# Nanobody variants against a Bacillota DUF3788 domain-containing protein

Target, a DUF3788 domain-containing protein from Bacillota: MIDLQDRNHIPSMEELEDLIRNPLFGKFCLEMEQRYGVCGKPEFSRCDWERGWNLKFKKSGKSLCVIYPRENYITVMVVVGAKEKGTVEEQLLELSPLLQDVYHHTKEGNGQRWLMIDLEDEGNVYRDVLKLIDIRYQCR

Starting nanobody, numbered sequentially rather than by an antibody scheme: QLQLVESGGGLVQAGGSLRLSCTASGSVDYMGWFRQGPGKEREFVAYIRLTRSRIYYADSVKGRFTISRDNAKNTLYLQMNSLKSEDTAVYYCAANEDGIFGDVVWGKGTRVTVSS

Modelled complex:
Amino acid sequence: MIDLQDRNHIPSMEELEDLIRNPLFGKFCLEMEQRYGVCGKPEFSRCDWERGWNLKFKKSGKSLCVIYPRENYITVMVVVGAKEKGTVEEQLLELSPLLQDVYHHTKEGNGQRWLMIDLEDEGNVYRDVLKLIDIRYQCR
Amino acid sequence: QLQLVESGGGLVQAGGSLRLSCTASGSVDYMGWFRQGPGKEREFVAYIRLTRSRIYYADSVKGRFTISRDNAKNTLYLQMNSLKSEDTAVYYCAANEDGIFGDVVWGKGTRVTVSS
Repeated sequence: MIDLQDRNHIPSMEELEDLIRNPLFGKFCLEMEQRYGVCGKPEFSRCDWERGWNLKFKKSGKSLCVIYPRENYITVMVVVGAKEKGTVEEQLLELSPLLQDVYHHTKEGNGQRWLMIDLEDEGNVYRDVLKLIDIRYQCR
Repeated sequence: QLQLVESGGGLVQAGGSLRLSCTASGSVDYMGWFRQGPGKEREFVAYIRLTRSRIYYADSVKGRFTISRDNAKNTLYLQMNSLKSEDTAVYYCAANEDGIFGDVVWGKGTRVTVSS
């Protein structure tokens, strides 16, 4: 069994798939590749709450999202900064209630919100996370 | 200024149980427990994200430890069952005010000793 706390063992995609055991993970990664031409890259975080290996998706130096592997689901982090805030807030009421709740309960730090969104299936939250990522991509 | 006060530590025989508590003086976003054993680095035990009440445990304590919260008292509990000598440590309550990347506030710690 893979240990995401072991900085000396970079996780493979197969190891992550075996840990997560949810087909939405592979589909999400494929969607990112299809839409933006980006592959997830393992990075080791020293954040106290989320220490360990995660999967970062970057385009042209800008982080589009980060996947935190979980058992049976994933947590996706999307940054909403100054460039994205207006557009996100204009569309917020059209997003799922879970996304609205996450947005309102995520404090801004230095003009940014680090939205931590749990994806358990390919339903409305999955669709809306992809919308947030697209806003992040378009607001360069 | 956020303050965290732990209690409930003590001496217990292997196989026994203890319940730790931690009271926060203000509102927090992430709240949980870390521990530091003799001669070891501080390690994660369990946390709760208060917005979604999502709970996460270290593999070494899964099935034996249970985290819970009393929102009215702003108090976090750690129920520790089936204790082992390896669980001997100072247990620290920890919390963030300002999201996942904010500064972590630490309590003073409460000592747990598990004798064989």

The structures and the effect of every swap are computed predictions, not measurements.

## 1. G32->R and Y47->K

With G32->R and Y47->K in the binder, predicted affinity falls relative to the starting design. Neither version is placed reliably on the target, so contacts cannot explain the difference. The start remains the working design.

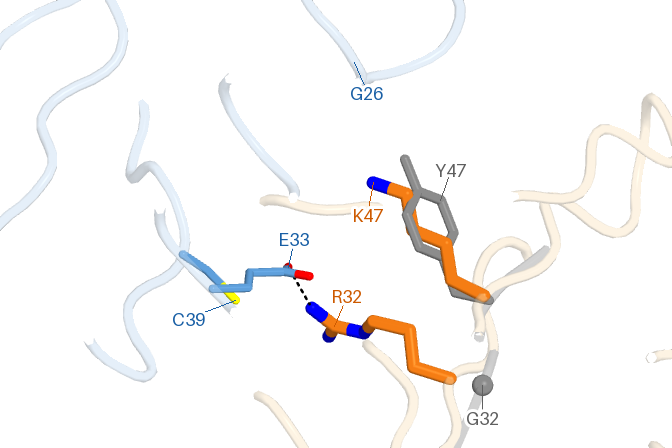
G32->R and Y47->K, with the old binder laid onto the new pose, showing old side chains in gray, new ones in orange and target G26, E33 and C39 in blue. Each close-up shows one of several predicted models, with close polar atoms joined by dashes; the text counts only contacts that most of the models share.

## 2. Y30->F and Y47->V

The swaps Y30->F and Y47->V are predicted to impair binding. One removes a hydroxyl and the other replaces an aromatic ring with a small branched side chain. The pose is uncertain before and after, so no particular contact can be blamed, and both are dropped.

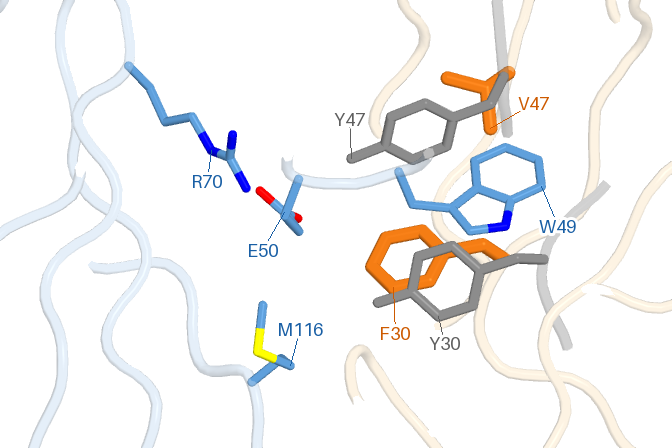
Y30->F and Y47->V, with target W49, E50, R70 and M116.

## 3. R54->M and I100->Y

Predicted affinity decreases when R54->M is combined with I100->Y. The binder loses a positive charge and gains an aromatic ring, but still has no dependable placement from which to read a cause. Neither swap is kept.

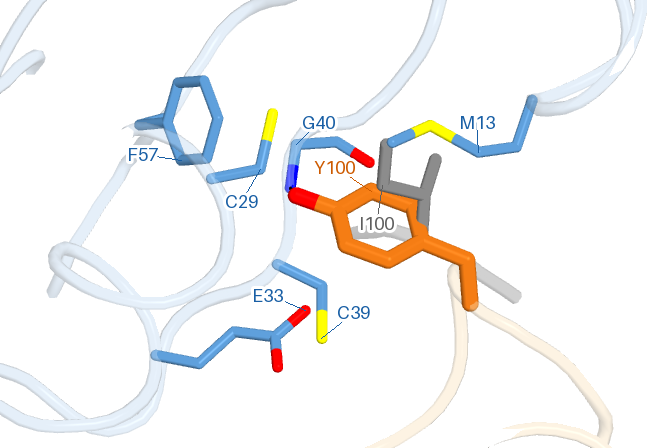
I100->Y, with the old binder laid onto the new pose, beside target M13, C29, E33 and F57.

## 4. R54->W

On its own, R54->W lowers predicted affinity. A bulky, neutral indole replaces a flexible, charged side chain, and the docking remains too uncertain to say why that matters. The working design is still the starting sequence.

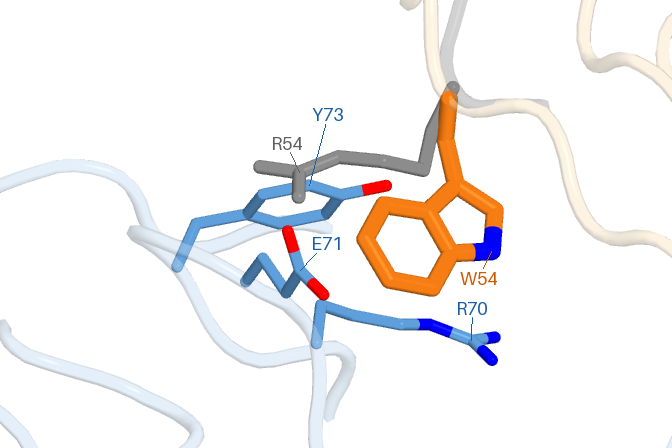
R54->W, with the old binder laid onto the new pose, beside target R70, E71 and Y73.

## 5. V104->T

V104->T is predicted to improve binding. The binder now takes a well-defined pose, in which its T104 rests against target W49 and forms a hydrogen bond with it. Threonine has nearly the shape of valine, with a hydroxyl in place of a methyl, so the benefit plausibly comes from adding a polar partner without adding bulk. T104 enters the working design.

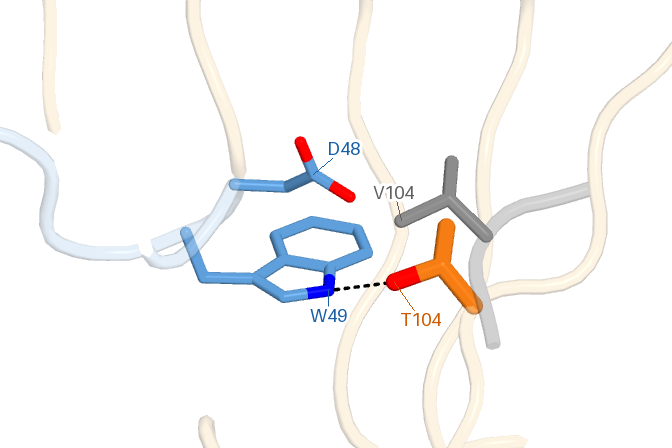
V104->T, with target D48 and W49.

## 6. T51->H and A94->F

Under T51->H and A94->F, predicted affinity falls sharply. In the working design, binder T51 lies against target D101, V102 and H105, and binder A94 against target W49. The variant can no longer be placed with confidence. Both swaps put a ring where a small side chain already reaches the target, so crowding is a likely cause, though either could be responsible. Both are discarded.

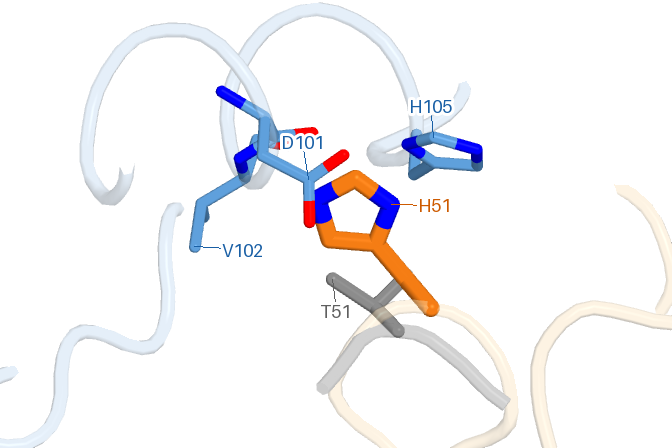
T51->H, with the variant laid onto the earlier design's pose, beside target D101, V102 and H105.

## 7. R54->K and A95->W

Together, R54->K and A95->W decrease predicted affinity. Before the swaps, binder R54 forms salt bridges with target D118 and E120, while binder A95 just grazes target W49. Afterwards the pose is uncertain. Lysine keeps the charge but may span two carboxylates less well than arginine's broad guanidinium group, and tryptophan may be too large for its place. The two effects cannot be separated, and the working design stands.

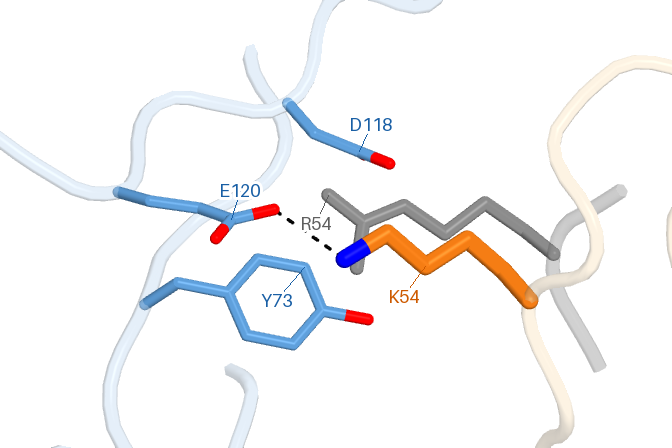
R54->K, with target Y73, D118 and E120.

## 8. R52->Q and N96->S

Predicted affinity rises strongly with R52->Q and N96->S. Where binder R52 touches only target L98, Q52 also reaches target V102 and D118 and makes a hydrogen bond to the D118 backbone. A shorter, neutral amide may fit better between the target's hydrophobic helix residues and the neighbouring strand.

Binder position 96 contacts target W49 as either asparagine or serine, and binder F101 loses its contact with target M77. The new contacts point toward Q52, but neither swap is tested alone, so the credit belongs to the pair. Both are carried forward.

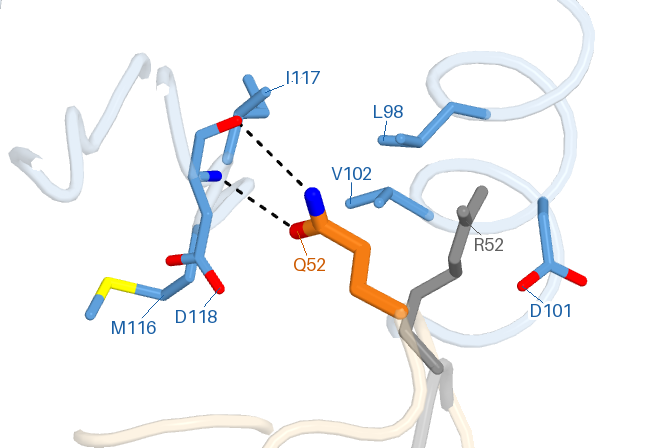
R52->Q, with target L98, D101, V102 and D118.

## 9. D98->Y

D98->Y brings a large increase in predicted affinity. Binder D98 only brushes target K107, whereas Y98 lies along the target loop of K107, E108 and G109. The gain may come from removing a short acidic side chain near target E108, from covering more of the loop, or from both.

Contacts also shift elsewhere. Binder Y30 now meets target E50 and hydrogen-bonds to it, and binder Y47 moves its hydrogen bond from that glutamate's side chain to its backbone. Binder R49 loses a hydrogen bond to the target M116 backbone, and binder T51 loses touch with target V102. Y98 joins the working design.

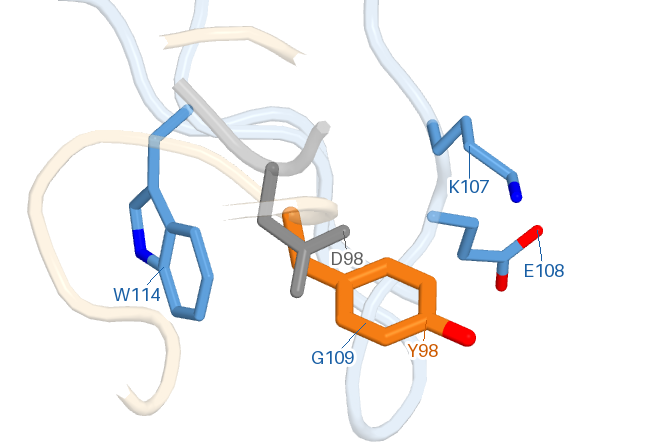
D98->Y, with target K107, E108, G109 and W114.

## 10. E97->D and Y98->K

E97->D with Y98->K leaves predicted affinity essentially unchanged. Binder D97 still touches target K107 but lacks the salt bridge that E97 makes. Binder K98 only skims target K107, E108, G109 and W114, in place of the tyrosine's closer fit to the loop.

These thinner contacts do not explain the level result. Unless the swaps offset each other, neither the salt bridge nor the ring seems essential, and avoiding aspartate at binder position 98 may matter more. The working design keeps E97 and Y98.

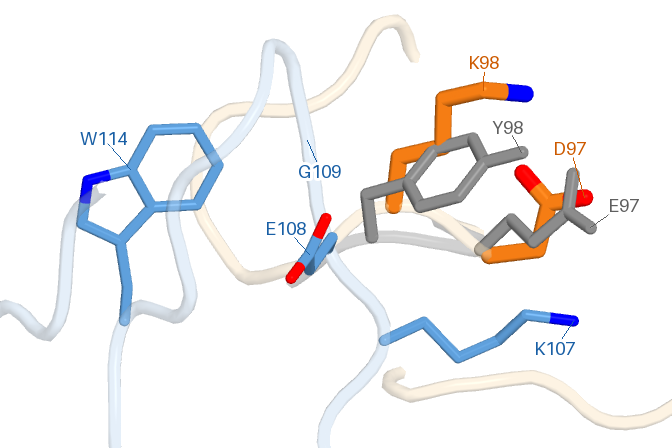
E97->D and Y98->K, with target K107, E108, G109 and W114.

## 11. Y56->I and S96->A

The combination of Y56->I and S96->A is predicted to impair binding. Binder Y56 sits against target E50 and R70 and hydrogen-bonds to both, while I56 makes only glancing contact with target Y73. Binder A96 meets target W49 as the serine does.

Around target E50, binder Y30 loses its close fit and binder Y47 bonds to the side chain instead of the backbone. Binder I100 shifts from target Y68 to target C47. Losing the polar contacts of Y56 is the likelier cause, although S96->A may contribute. Neither swap is retained.

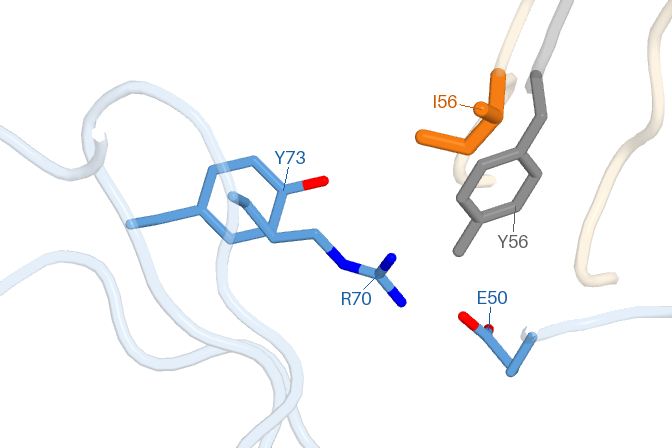
Y56->I, with target E50, R70 and Y73.

## 12. Y30->P

With Y30->P, predicted affinity decreases steeply. Binder Y30 contacts target W49 and E50 and hydrogen-bonds to the latter, whereas proline keeps only the W49 contact. Binder Y56 also loses its hydrogen bonds to target E50 and R70, and binder Y47 switches from the E50 backbone to its side chain.

New contacts from binder T51 to target V102 and from binder F101 to target Y68 do not compensate. Y30 appears to support a polar network around target E50, though proline could also distort the binder's backbone. The tyrosine stays.

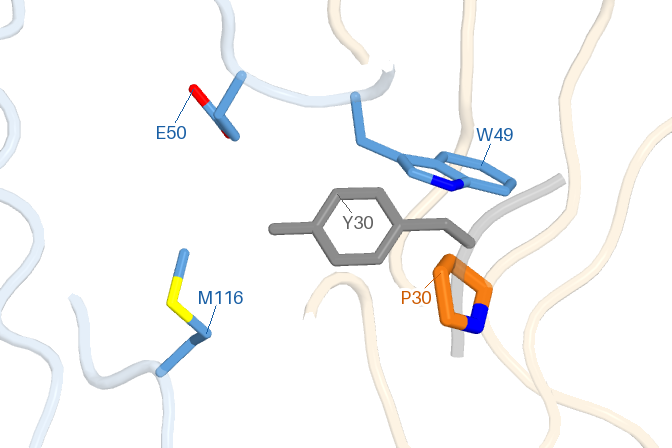
Y30->P, with target W49, E50 and M116.

## 13. R54->D

R54->D is predicted to impair binding severely. Binder R54 leans on target Y73 and D118 and forms salt bridges with target D118 and E120. Aspartate gives up these interactions and sets a negative charge close to D118. Lost attraction and added repulsion probably both count at this acidic patch, and the working design retains R54.

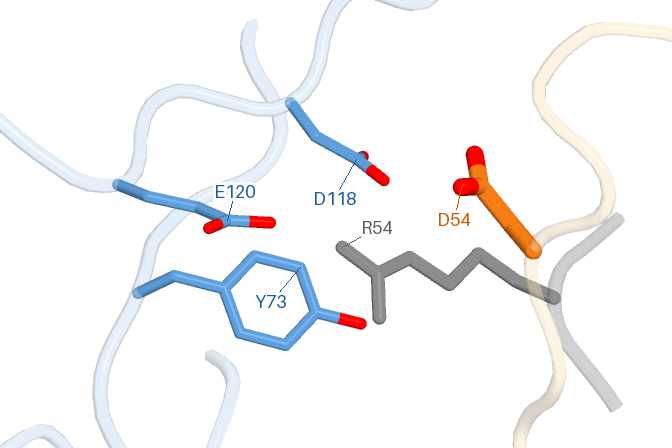
R54->D, with target Y73, D118 and E120.

## 14. R49->F and G102->I

Pairing R49->F with G102->I causes a large fall in predicted affinity. Binder R49 lies against target M116 and forms a salt bridge with target D118, despite the nearby positive charge of target R70. Binder G102 is only just in reach of target W114.

The variant has no reliable pose. The salt bridge may be worth more than relief from the like charge, or isoleucine may not fit where glycine allows a tight backbone turn. Both swaps are set aside.

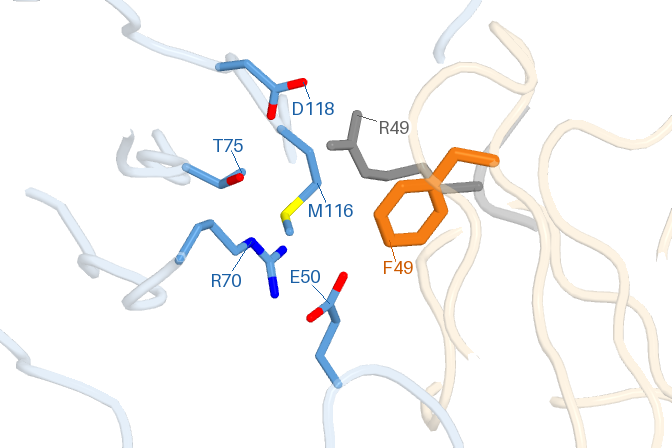
R49->F, with the variant laid onto the earlier design's pose, beside target R70, M116 and D118.

## 15. Y30->F and G99->I

Predicted affinity falls markedly with Y30->F and G99->I. Binder F30 still meets target W49 but, lacking the hydroxyl, loses the hydrogen bond and contact with target E50. Binder I99 presses against target W49 and M116, where glycine has only a faint contact with W49.

As with Y30->P, binder Y56 loses its hydrogen bonds to target E50 and R70, and binder Y47 moves its bond to the E50 side chain. The repeated pattern suggests that the Y30 hydroxyl matters, although replacing the flexible G99 may carry its own cost. The working design is unchanged.

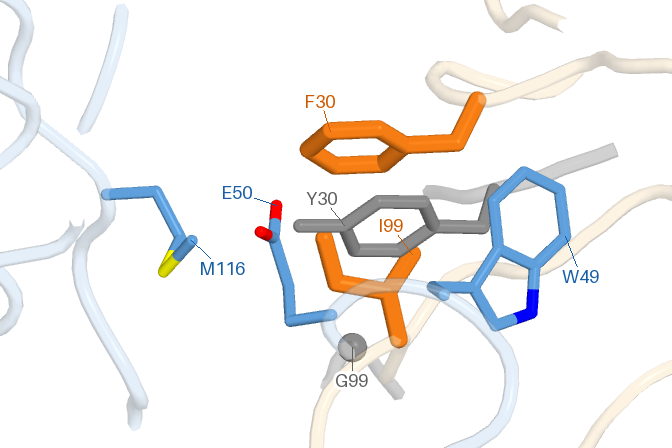
Y30->F and G99->I, with target W49, E50 and M116.

## 16. S27->G

After S27->G, predicted affinity holds about steady. Binder position 27 has only marginal contact with target K107 as either residue, so the serine side chain probably contributes little. The swap is not adopted.

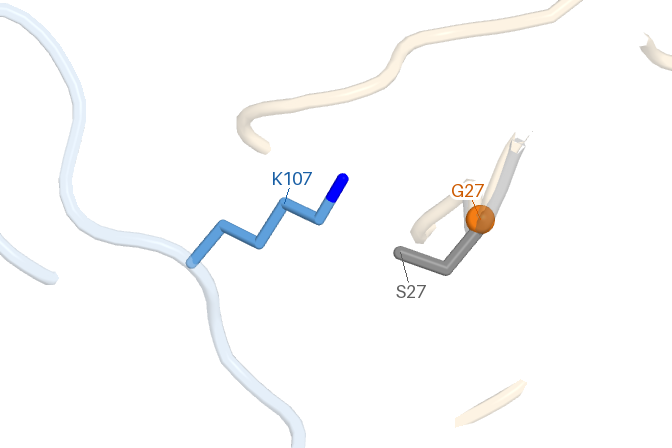
S27->G, with target K107.

## The final design

The best design overall is the working design from trial 9. It carries R52->Q, N96->S, D98->Y and V104->T, with a confidently modelled interface and much higher predicted affinity than the start.

Final sequence: QLQLVESGGGLVQAGGSLRLSCTASGSVDYMGWFRQGPGKEREFVAYIRLTQSRIYYADSVKGRFTISRDNAKNTLYLQMNSLKSEDTAVYYCAASEYGIFGDTVWGKGTRVTVSS

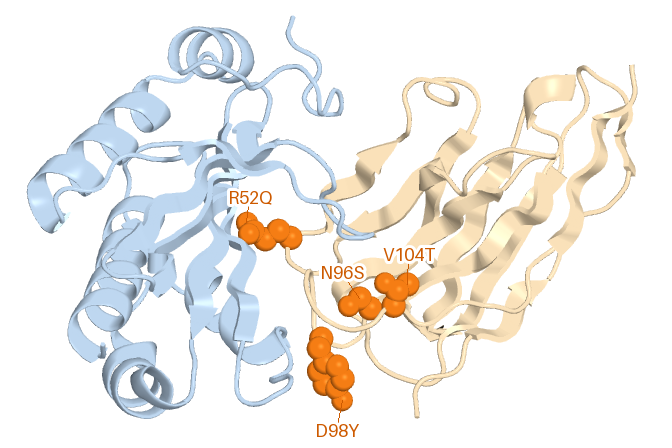
The whole final complex, with the target in pale blue, the binder in pale orange and the side chains that differ from the start as orange spheres.

## What this target wants from a binder

The predictions favor a binder that surrounds the target loop from C47 to E50. Target W49 is met by the large side chains of binder Y30, F34, Y47 and I100 and the small ones of A94, S96 and T104. A small hydroxyl-bearing residue suits position 104, which hydrogen-bonds to target D48 and W49 in the final model. Binder W106 adds contact with target D48, and binder I100 and F101 together cover target Y68, M77 and W114. Around target E50, the predictions favor tyrosines at binder positions 30, 47 and 56, each offering a hydrogen bond.

At target D118 and E120, they favor positive charge, supplied by binder R49 and R54. Beside these, compact T51 and neutral Q52 meet the target helix, with Q52 also bonding to the D118 backbone. At the target loop from K107 to G109, tyrosine is preferred to aspartate at binder position 98, and lysine is tolerated there alongside D97.

The clearest things to avoid are aspartate at binder position 54 or 98 and proline at position 30. With less certainty, because those swaps come in pairs, the predictions also disfavor stripping the tyrosine hydroxyls around target E50, replacing binder R49, or adding bulk at the small binder positions 51, 94, 95, 99 and 102.